# A nanobody against the MazG nucleotide pyrophosphohydrolase domain

Our target is the MazG nucleotide pyrophosphohydrolase domain from Peptoniphilaceae: MNVGRFNEDQVFEILRNKVLDWAKNKNLLHEENAEKQFMKFIEEVFEFRDEWLLFVHEYNKCSYGEADNDPEVVELRGNMKLEMGDVFITLIILCDQLNLDPVDCLGRAYEKIKDRKGKTINGVFIKEGDLK

Our starting nanobody, numbered sequentially along its chain, is: QVQLVESGGGLVQAGGSLRLSCAASGSIDIILDMGWYRQAPGKQRDFLAVISITGITNYADSVKGRFTISRDNAKNTAYLQMNSLKVEDTAVYYCAALSVDGVNNHYWGQGTQVTVSS

Co-folded model of the target and the binder:
Amino acid sequence: MNVGRFNEDQVFEILRNKVLDWAKNKNLLHEENAEKQFMKFIEEVFEFRDEWLLFVHEYNKCSYGEADNDPEVVELRGNMKLEMGDVFITLIILCDQLNLDPVDCLGRAYEKIKDRKGKTINGVFIKEGDLK
Amino acid sequence: QVQLVESGGGLVQAGGSLRLSCAASGSIDIILDMGWYRQAPGKQRDFLAVISITGITNYADSVKGRFTISRDNAKNTAYLQMNSLKVEDTAVYYCAALSVDGVNNHYWGQGTQVTVSS
Repeated sequence: MNVGRFNEDQVFEILRNKVLDWAKNKNLLHEENAEKQFMKFIEEVFEFRDEWLLFVHEYNKCSYGEADNDPEVVELRGNMKLEMGDVFITLIILCDQLNLDPVDCLGRAYEKIKDRKGKTINGVFIKEGDLK
Repeated sequence: QVQLVESGGGLVQAGGSLRLSCAASGSIDIILDMGWYRQAPGKQRDFLAVISITGITNYADSVKGRFTISRDNAKNTAYLQMNSLKVEDTAVYYCAALSVDGVNNHYWGQGTQVTVSS
């Protein structure tokens, strides 16, 4: 399969389908598996957080301009990417088990927030109704 | 299996420009990241730039503003535009790719020599 022939806008859907094909072959795509899949998703979220914090720690130990080639930083950046990938994989499988379309879910959530007023305080967005 | 072939290296005067190409061929599935590295004699291989399949780029601070990475997904090819070249940019330049070909392999090219003369 030559992926270079696909439009970049379609790459996420192609990969999502590959993940679901894998999960189908492992007999994972059943509603009764959803509780265990949810727990796996939570596990991967924490594993990502662990790698992210280690990366920040090692990155901040490096002199300016040297971090990008530090062997430990390089390894941890790779680990972060893998763990974030696992977060996406586990969520994609969970959505399928629950008959949820992630694009529909994301669209509904975006419509809810797209015109939301508010203010970012200490890196956290606080909607206008909560600014009292 | 993916094979990477670099081209575009050579001799250039300081202050000049070169454009490197890296063509991927073989049993190609999805190529996630493509990147450029370099190695001068007696030194370790240094990261220069990387570009994701959707075009997100990262650069080493030492080349930021002078080097530009791009890719053409239809051709499975990455490019490195190198401007304002300095003598210290003299090195063998390597292309790297991360592919999803059933084993999620990292691939390296054989390298192309870039020599910057004063």

Every structure and binding outcome here is a prediction, with no experimental measurement behind it.

## Round 1: I53->S and G102->D

We begin with I53->S in CDR2 and G102->D in CDR3, and predicted affinity decreases sharply. The binder's I53 rests against the target's V11, while G102 has no stable partner. Serine is small and polar, so it probably gives up that hydrophobic contact, although the new charge at 102 could also matter. The variant has no reliable binding pose, and we keep the starting design.

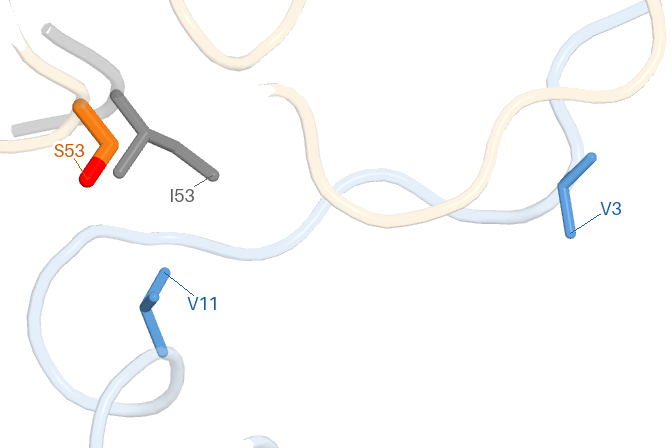
I53->S near target V3 and V11, with the old side chain in gray, the new one in orange and target residues in blue. Dashes in these pictures mark polar contacts in a single prediction; the discussion ignores those that don't recur across predictions.

## Round 2: D29->Y and D33->Q

With D29->Y and D33->Q, both in CDR1, predicted affinity decreases steeply. These aspartates form salt bridges, D29 with the target's K18 and D33 with its K81. We cannot place the variant with confidence, but neither new side chain is charged, so losing the bridges is a likely cause.

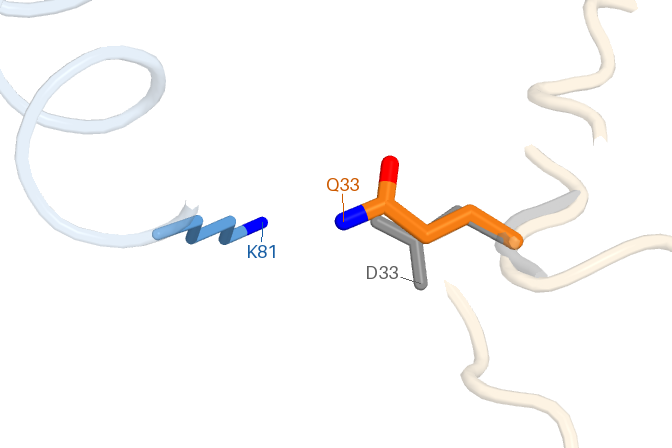
D33->Q beside target K81, overlaid on the earlier pose.

## Round 3: I53->Y and N104->S

Next come I53->Y in CDR2 and N104->S in CDR3. Predicted affinity decreases, though less severely. The binder's N104 has no consistent contact, which points us toward position 53, where a bulky ring may fit poorly against the target's V11. The new pose is too uncertain to confirm that.

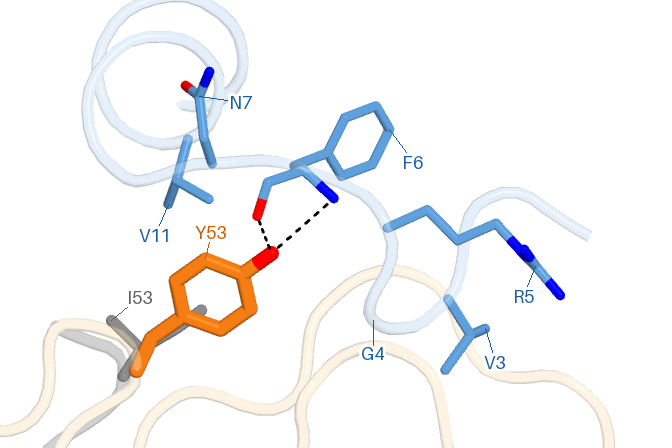
I53->Y among target V3, F6, N7 and V11.

## Round 4: D29->L and I30->N

Back in CDR1, D29->L and I30->N bring a large decrease in predicted affinity. Leucine cannot keep the salt bridge to the target's K18, and polar asparagine is a poor substitute for an isoleucine lying against target V3 and L15. Either mismatch might explain why no convincing pose emerges.

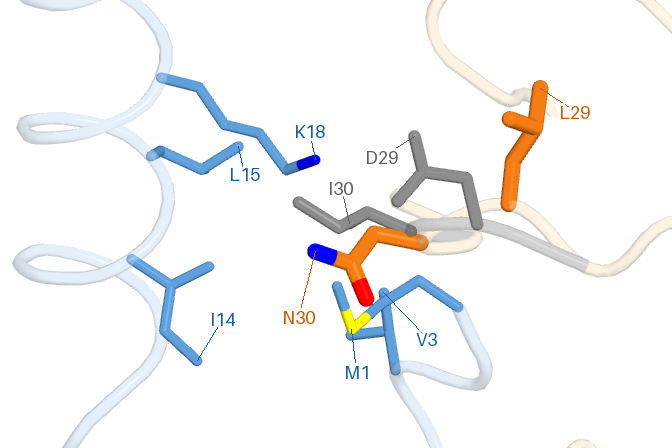
D29->L and I30->N near target V3, L15 and K18, superimposed on the earlier pose.

## Round 5: D33->T and I53->Q

Now take D33->T in CDR1 and I53->Q in CDR2: predicted affinity decreases greatly. Threonine removes the charge that pairs with the target's K81, and glutamine offers a polar amide to its hydrophobic V11. Both look unfavorable, but we cannot separate their effects.

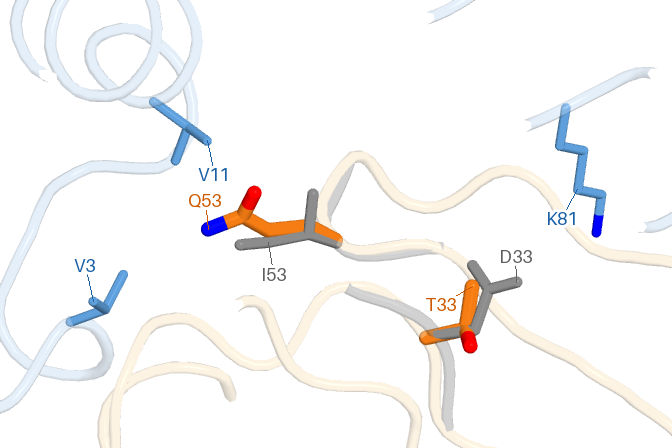
D33->T and I53->Q with target V3, V11 and K81, shown in the earlier pose.

## Round 6: I30->V and Y59->P

The replacements are I30->V in CDR1 and Y59->P in CDR2, and predicted affinity decreases markedly. Valine stays hydrophobic but has less reach toward target V3 and L15. The binder's Y59 only grazes the target's D68, yet proline restricts the backbone and might distort this stretch. Without a dependable pose, both explanations remain open.

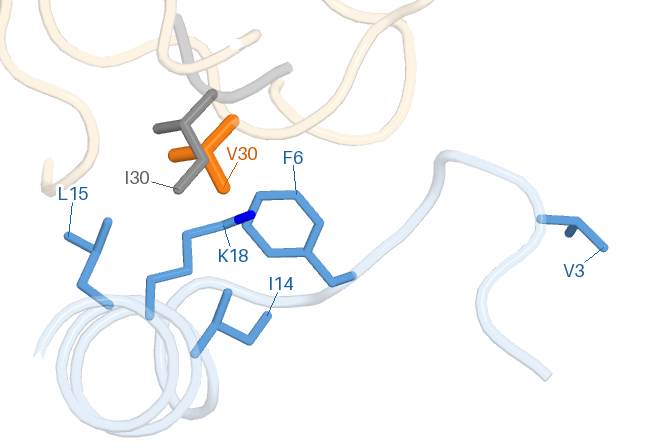
I30->V surrounded by target V3, F6, I14, L15 and K18.

## Round 7: I28->L and I53->E

Pairing I28->L in CDR1 with I53->E in CDR2 decreases predicted affinity by a wide margin. The first is a conservative replacement at a position that merely brushes target M1, N2 and V3. The second would put a charge against the target's V11, making it the likelier culprit. The starting design is still the running best.

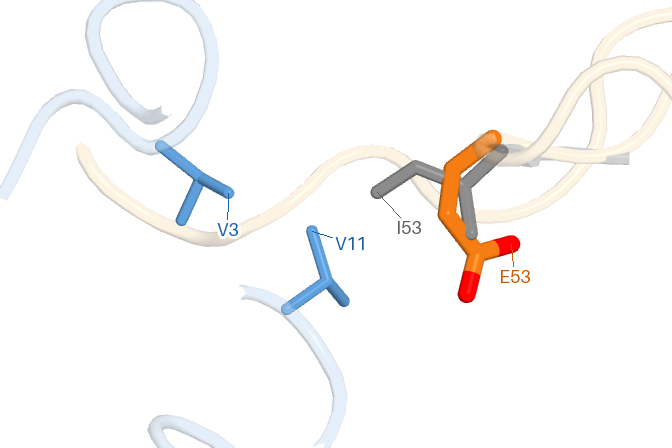
I53->E near target V3 and V11, overlaid on the earlier pose.

## Round 8: N58->R and Y59->H

With N58->R and Y59->H, both in CDR2, predicted affinity increases. The binder's N58 has no lasting contact, whereas the longer arginine forms a salt bridge with the target's D68. It also lies against the target's R77, and the new contacts apparently outweigh the repulsion between those positive charges.

Histidine at 59 loses tyrosine's faint contact with target D68. In the binder's framework, F47 now leans on that aspartate, and D61 shifts from target G65 to Y64. Arginine offers the clearer explanation, but neither replacement is tested alone. Both enter the running best.

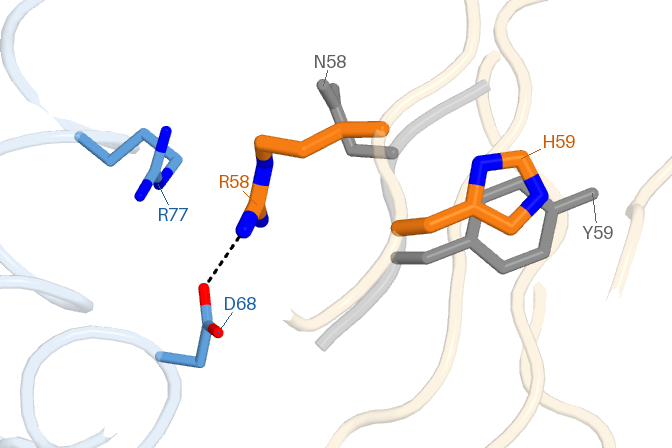
N58->R and Y59->H beside target D68 and R77.

## Round 9: I53->V and R58->H

Staying in CDR2, we have I53->V and R58->H, and the result is an increase in predicted affinity. In the running best, I53 touches target F6 and V11; the smaller valine keeps only V11. Histidine at 58 trades the salt bridge for hydrogen bonds and close packing with both D68 and R77 of the target. Being mostly neutral, it may also relieve the repulsion.

Meanwhile, the binder's I30 picks up the target's I14. We cannot divide the credit, and both replacements carry forward.

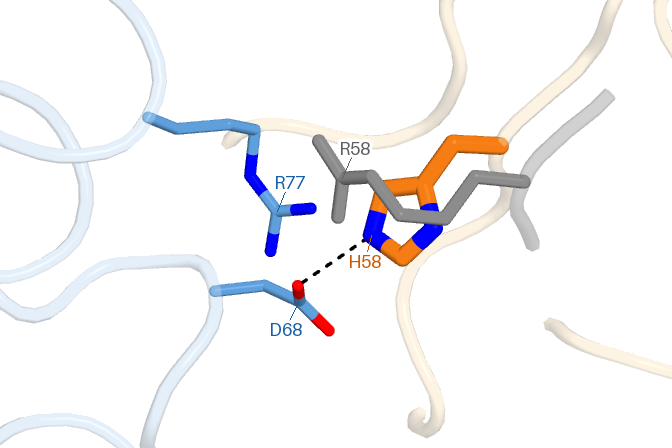
R58->H next to target D68 and R77.

## Round 10: T54->Y and H59->Y

Two tyrosines enter CDR2 through T54->Y and H59->Y, and predicted affinity decreases sharply. The old residues make only glancing contacts, T54 with target E8 and H59 with target D68, so lost contacts explain little. Since the starting design accommodates tyrosine at 59, crowding at 54 seems more plausible, though the variant's pose is unresolved.

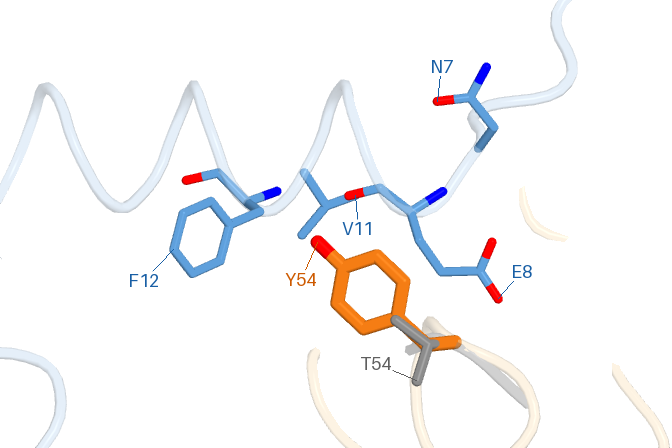
T54->Y near target N7, E8, V11 and F12, superimposed on the earlier pose.

## Round 11: D29->W and T54->Y

Here D29->W in CDR1 accompanies T54->Y in CDR2. A large decrease in predicted affinity follows. Tryptophan cannot form the salt bridge with the target's K18, and tyrosine again adds bulk near its E8. Both rounds containing T54->Y go badly, which is suggestive, but each includes another suspect.

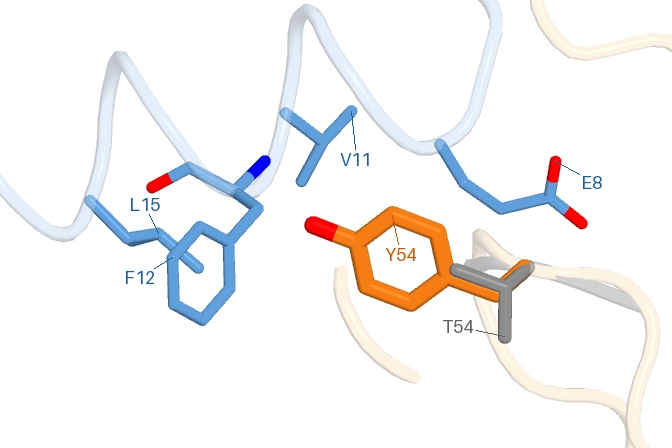
T54->Y with target E8, V11, F12 and L15, shown in the earlier pose.

## Round 12: I30->N and H58->R

Combine I30->N in CDR1 with H58->R in CDR2, and predicted affinity decreases steeply. The binder's I30 sits against target I14 and L15, a hydrophobic surface with little to offer an amide. Replacing H58 also changes the contacts with target D68 and R77, but we have seen arginine fit there, so suspicion falls mainly on position 30. The round 9 design remains the running best.

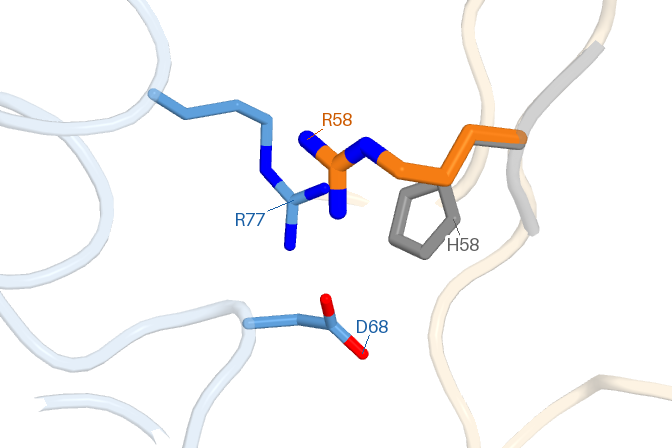
H58->R beside target D68 and R77, overlaid on the earlier pose.

## Round 13: H58->R and V100->M

This time H58->R in CDR2 comes with V100->M in CDR3, and predicted affinity increases. Valine at 100 scarcely reaches the target's L15, whereas the longer, flexible methionine settles against both L15 and K18. Arginine at 58 exchanges histidine's hydrogen bonds for the salt bridge to target D68, again lying close to the positive R77.

Some contacts disappear: the binder's I30 leaves target I14, and target D68 loses its packing with binder A60 and a backbone hydrogen bond with binder D61. Fuller hydrophobic contact at 100 plausibly compensates, although this round does not isolate it. Both replacements join the running best.

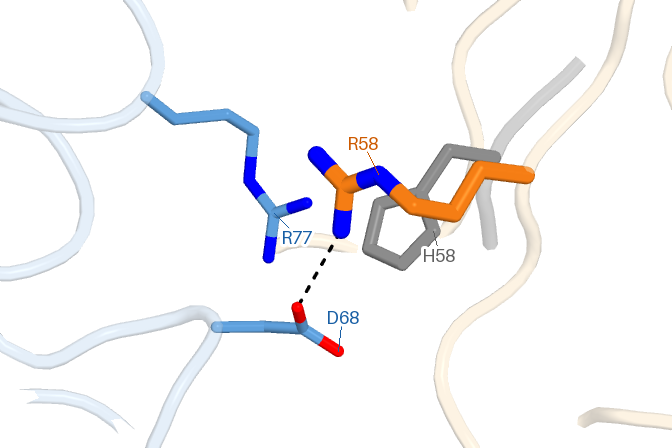
H58->R next to target D68 and R77.

## Round 14: I30->D and D33->Y

In CDR1, I30->D and D33->Y decrease predicted affinity greatly. Aspartate at 30 would press a charge against the target's L15, while tyrosine at 33 leaves the target's K81 without its acidic partner. No trustworthy pose results, and either replacement could be responsible.

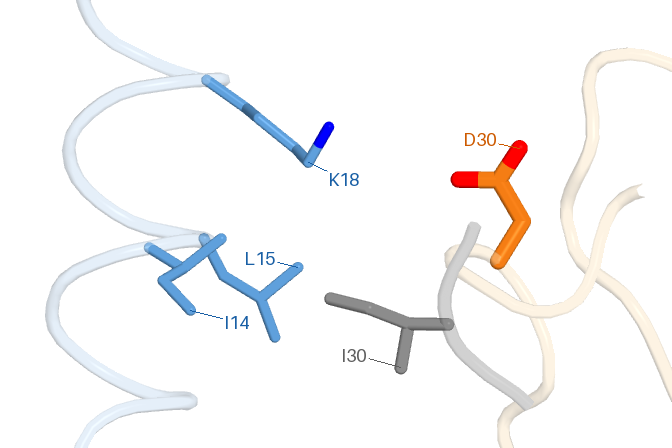
I30->D near target I14, L15 and K18, superimposed on the earlier pose.

## Round 15: R58->D and M100->Y

For R58->D in CDR2 and M100->Y in CDR3, we see a large decrease in predicted affinity. Reversing the charge at 58 could turn attraction to the target's D68 into repulsion, even with its R77 nearby. A rigid tyrosine may also fit target L15 and K18 less well than methionine does. The new contacts are too uncertain to tell us which matters more.

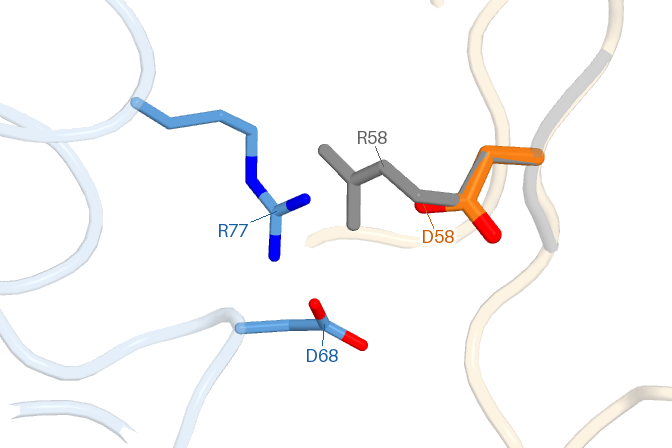
R58->D with target D68 and R77, shown in the earlier pose.

## Round 16: D29->I and D33->L

After D29->I and D33->L in CDR1, predicted affinity decreases heavily. Neither hydrophobic side chain can form a salt bridge with target K18 or K81. Round 2 removes the same charges using quite different residues and ends the same way, suggesting that charge matters at one or both positions.

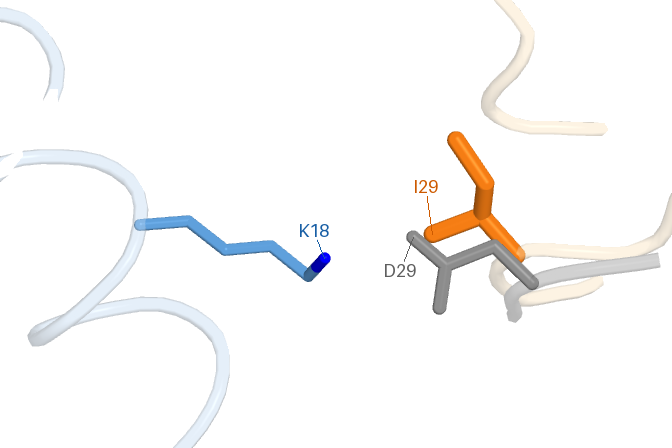
D29->I beside target K18, overlaid on the earlier pose.

## Round 17: V53->Y and M100->E

With V53->Y in CDR2 and M100->E in CDR3, predicted affinity decreases sharply. Tyrosine may again be too large for the site at the target's V11. Glutamate could in principle pair with target K18, but it is a poor match for L15, which methionine also covers. The variant cannot be placed reliably, and the running best stands.

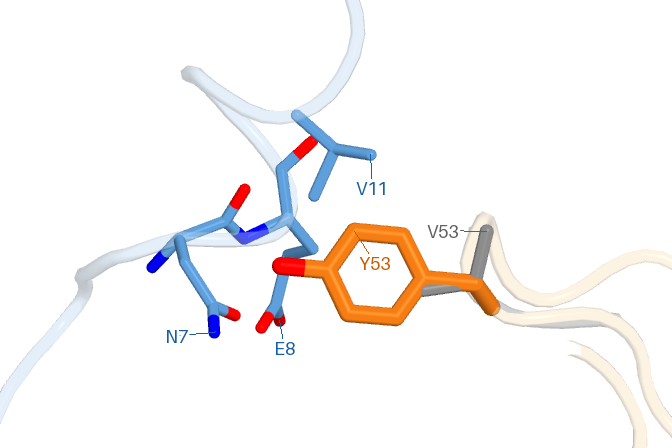
V53->Y near target N7, E8 and V11, superimposed on the earlier pose.

## The final design: I53->V, N58->R, Y59->H and V100->M

The overall best is the round 13 design. It shows a large increase in predicted affinity over the start, and its interface is modelled with moderate confidence.

Its sequence is: QVQLVESGGGLVQAGGSLRLSCAASGSIDIILDMGWYRQAPGKQRDFLAVISVTGITRHADSVKGRFTISRDNAKNTAYLQMNSLKVEDTAVYYCAALSMDGVNNHYWGQGTQVTVSS

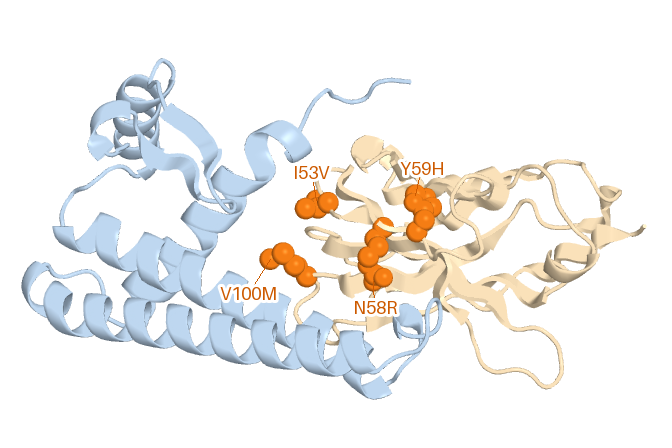
The whole final complex, with the target in pale blue, the binder in pale orange and side chains that differ from the start as orange spheres.

So what does this target want? Because replacements always come in pairs, each preference is an inference. The predictions favor acidic residues at binder positions 29 and 33, facing target K18 and K81. They also favor aliphatic side chains along the target's N-terminal helix: isoleucine at 30 against L15, valine or isoleucine at 53 against V11, and methionine at 100 across L15 and K18.

At binder position 58, they favor a side chain that engages both target D68 and R77. Arginine and histidine each do so, and no round compares them alone. The binder's framework completes the modelled interface, with F47 on target D68 and N69, D61 on target Y64, N73 on target F6 and A74 on target V3.

The predictions argue against neutralizing the binder's D29 and D33, putting polar or charged residues at 30 or 53, or placing an acid at 58 or 100. They also suggest avoiding proline at 59 and bulky tyrosine at 53, 54 or 100.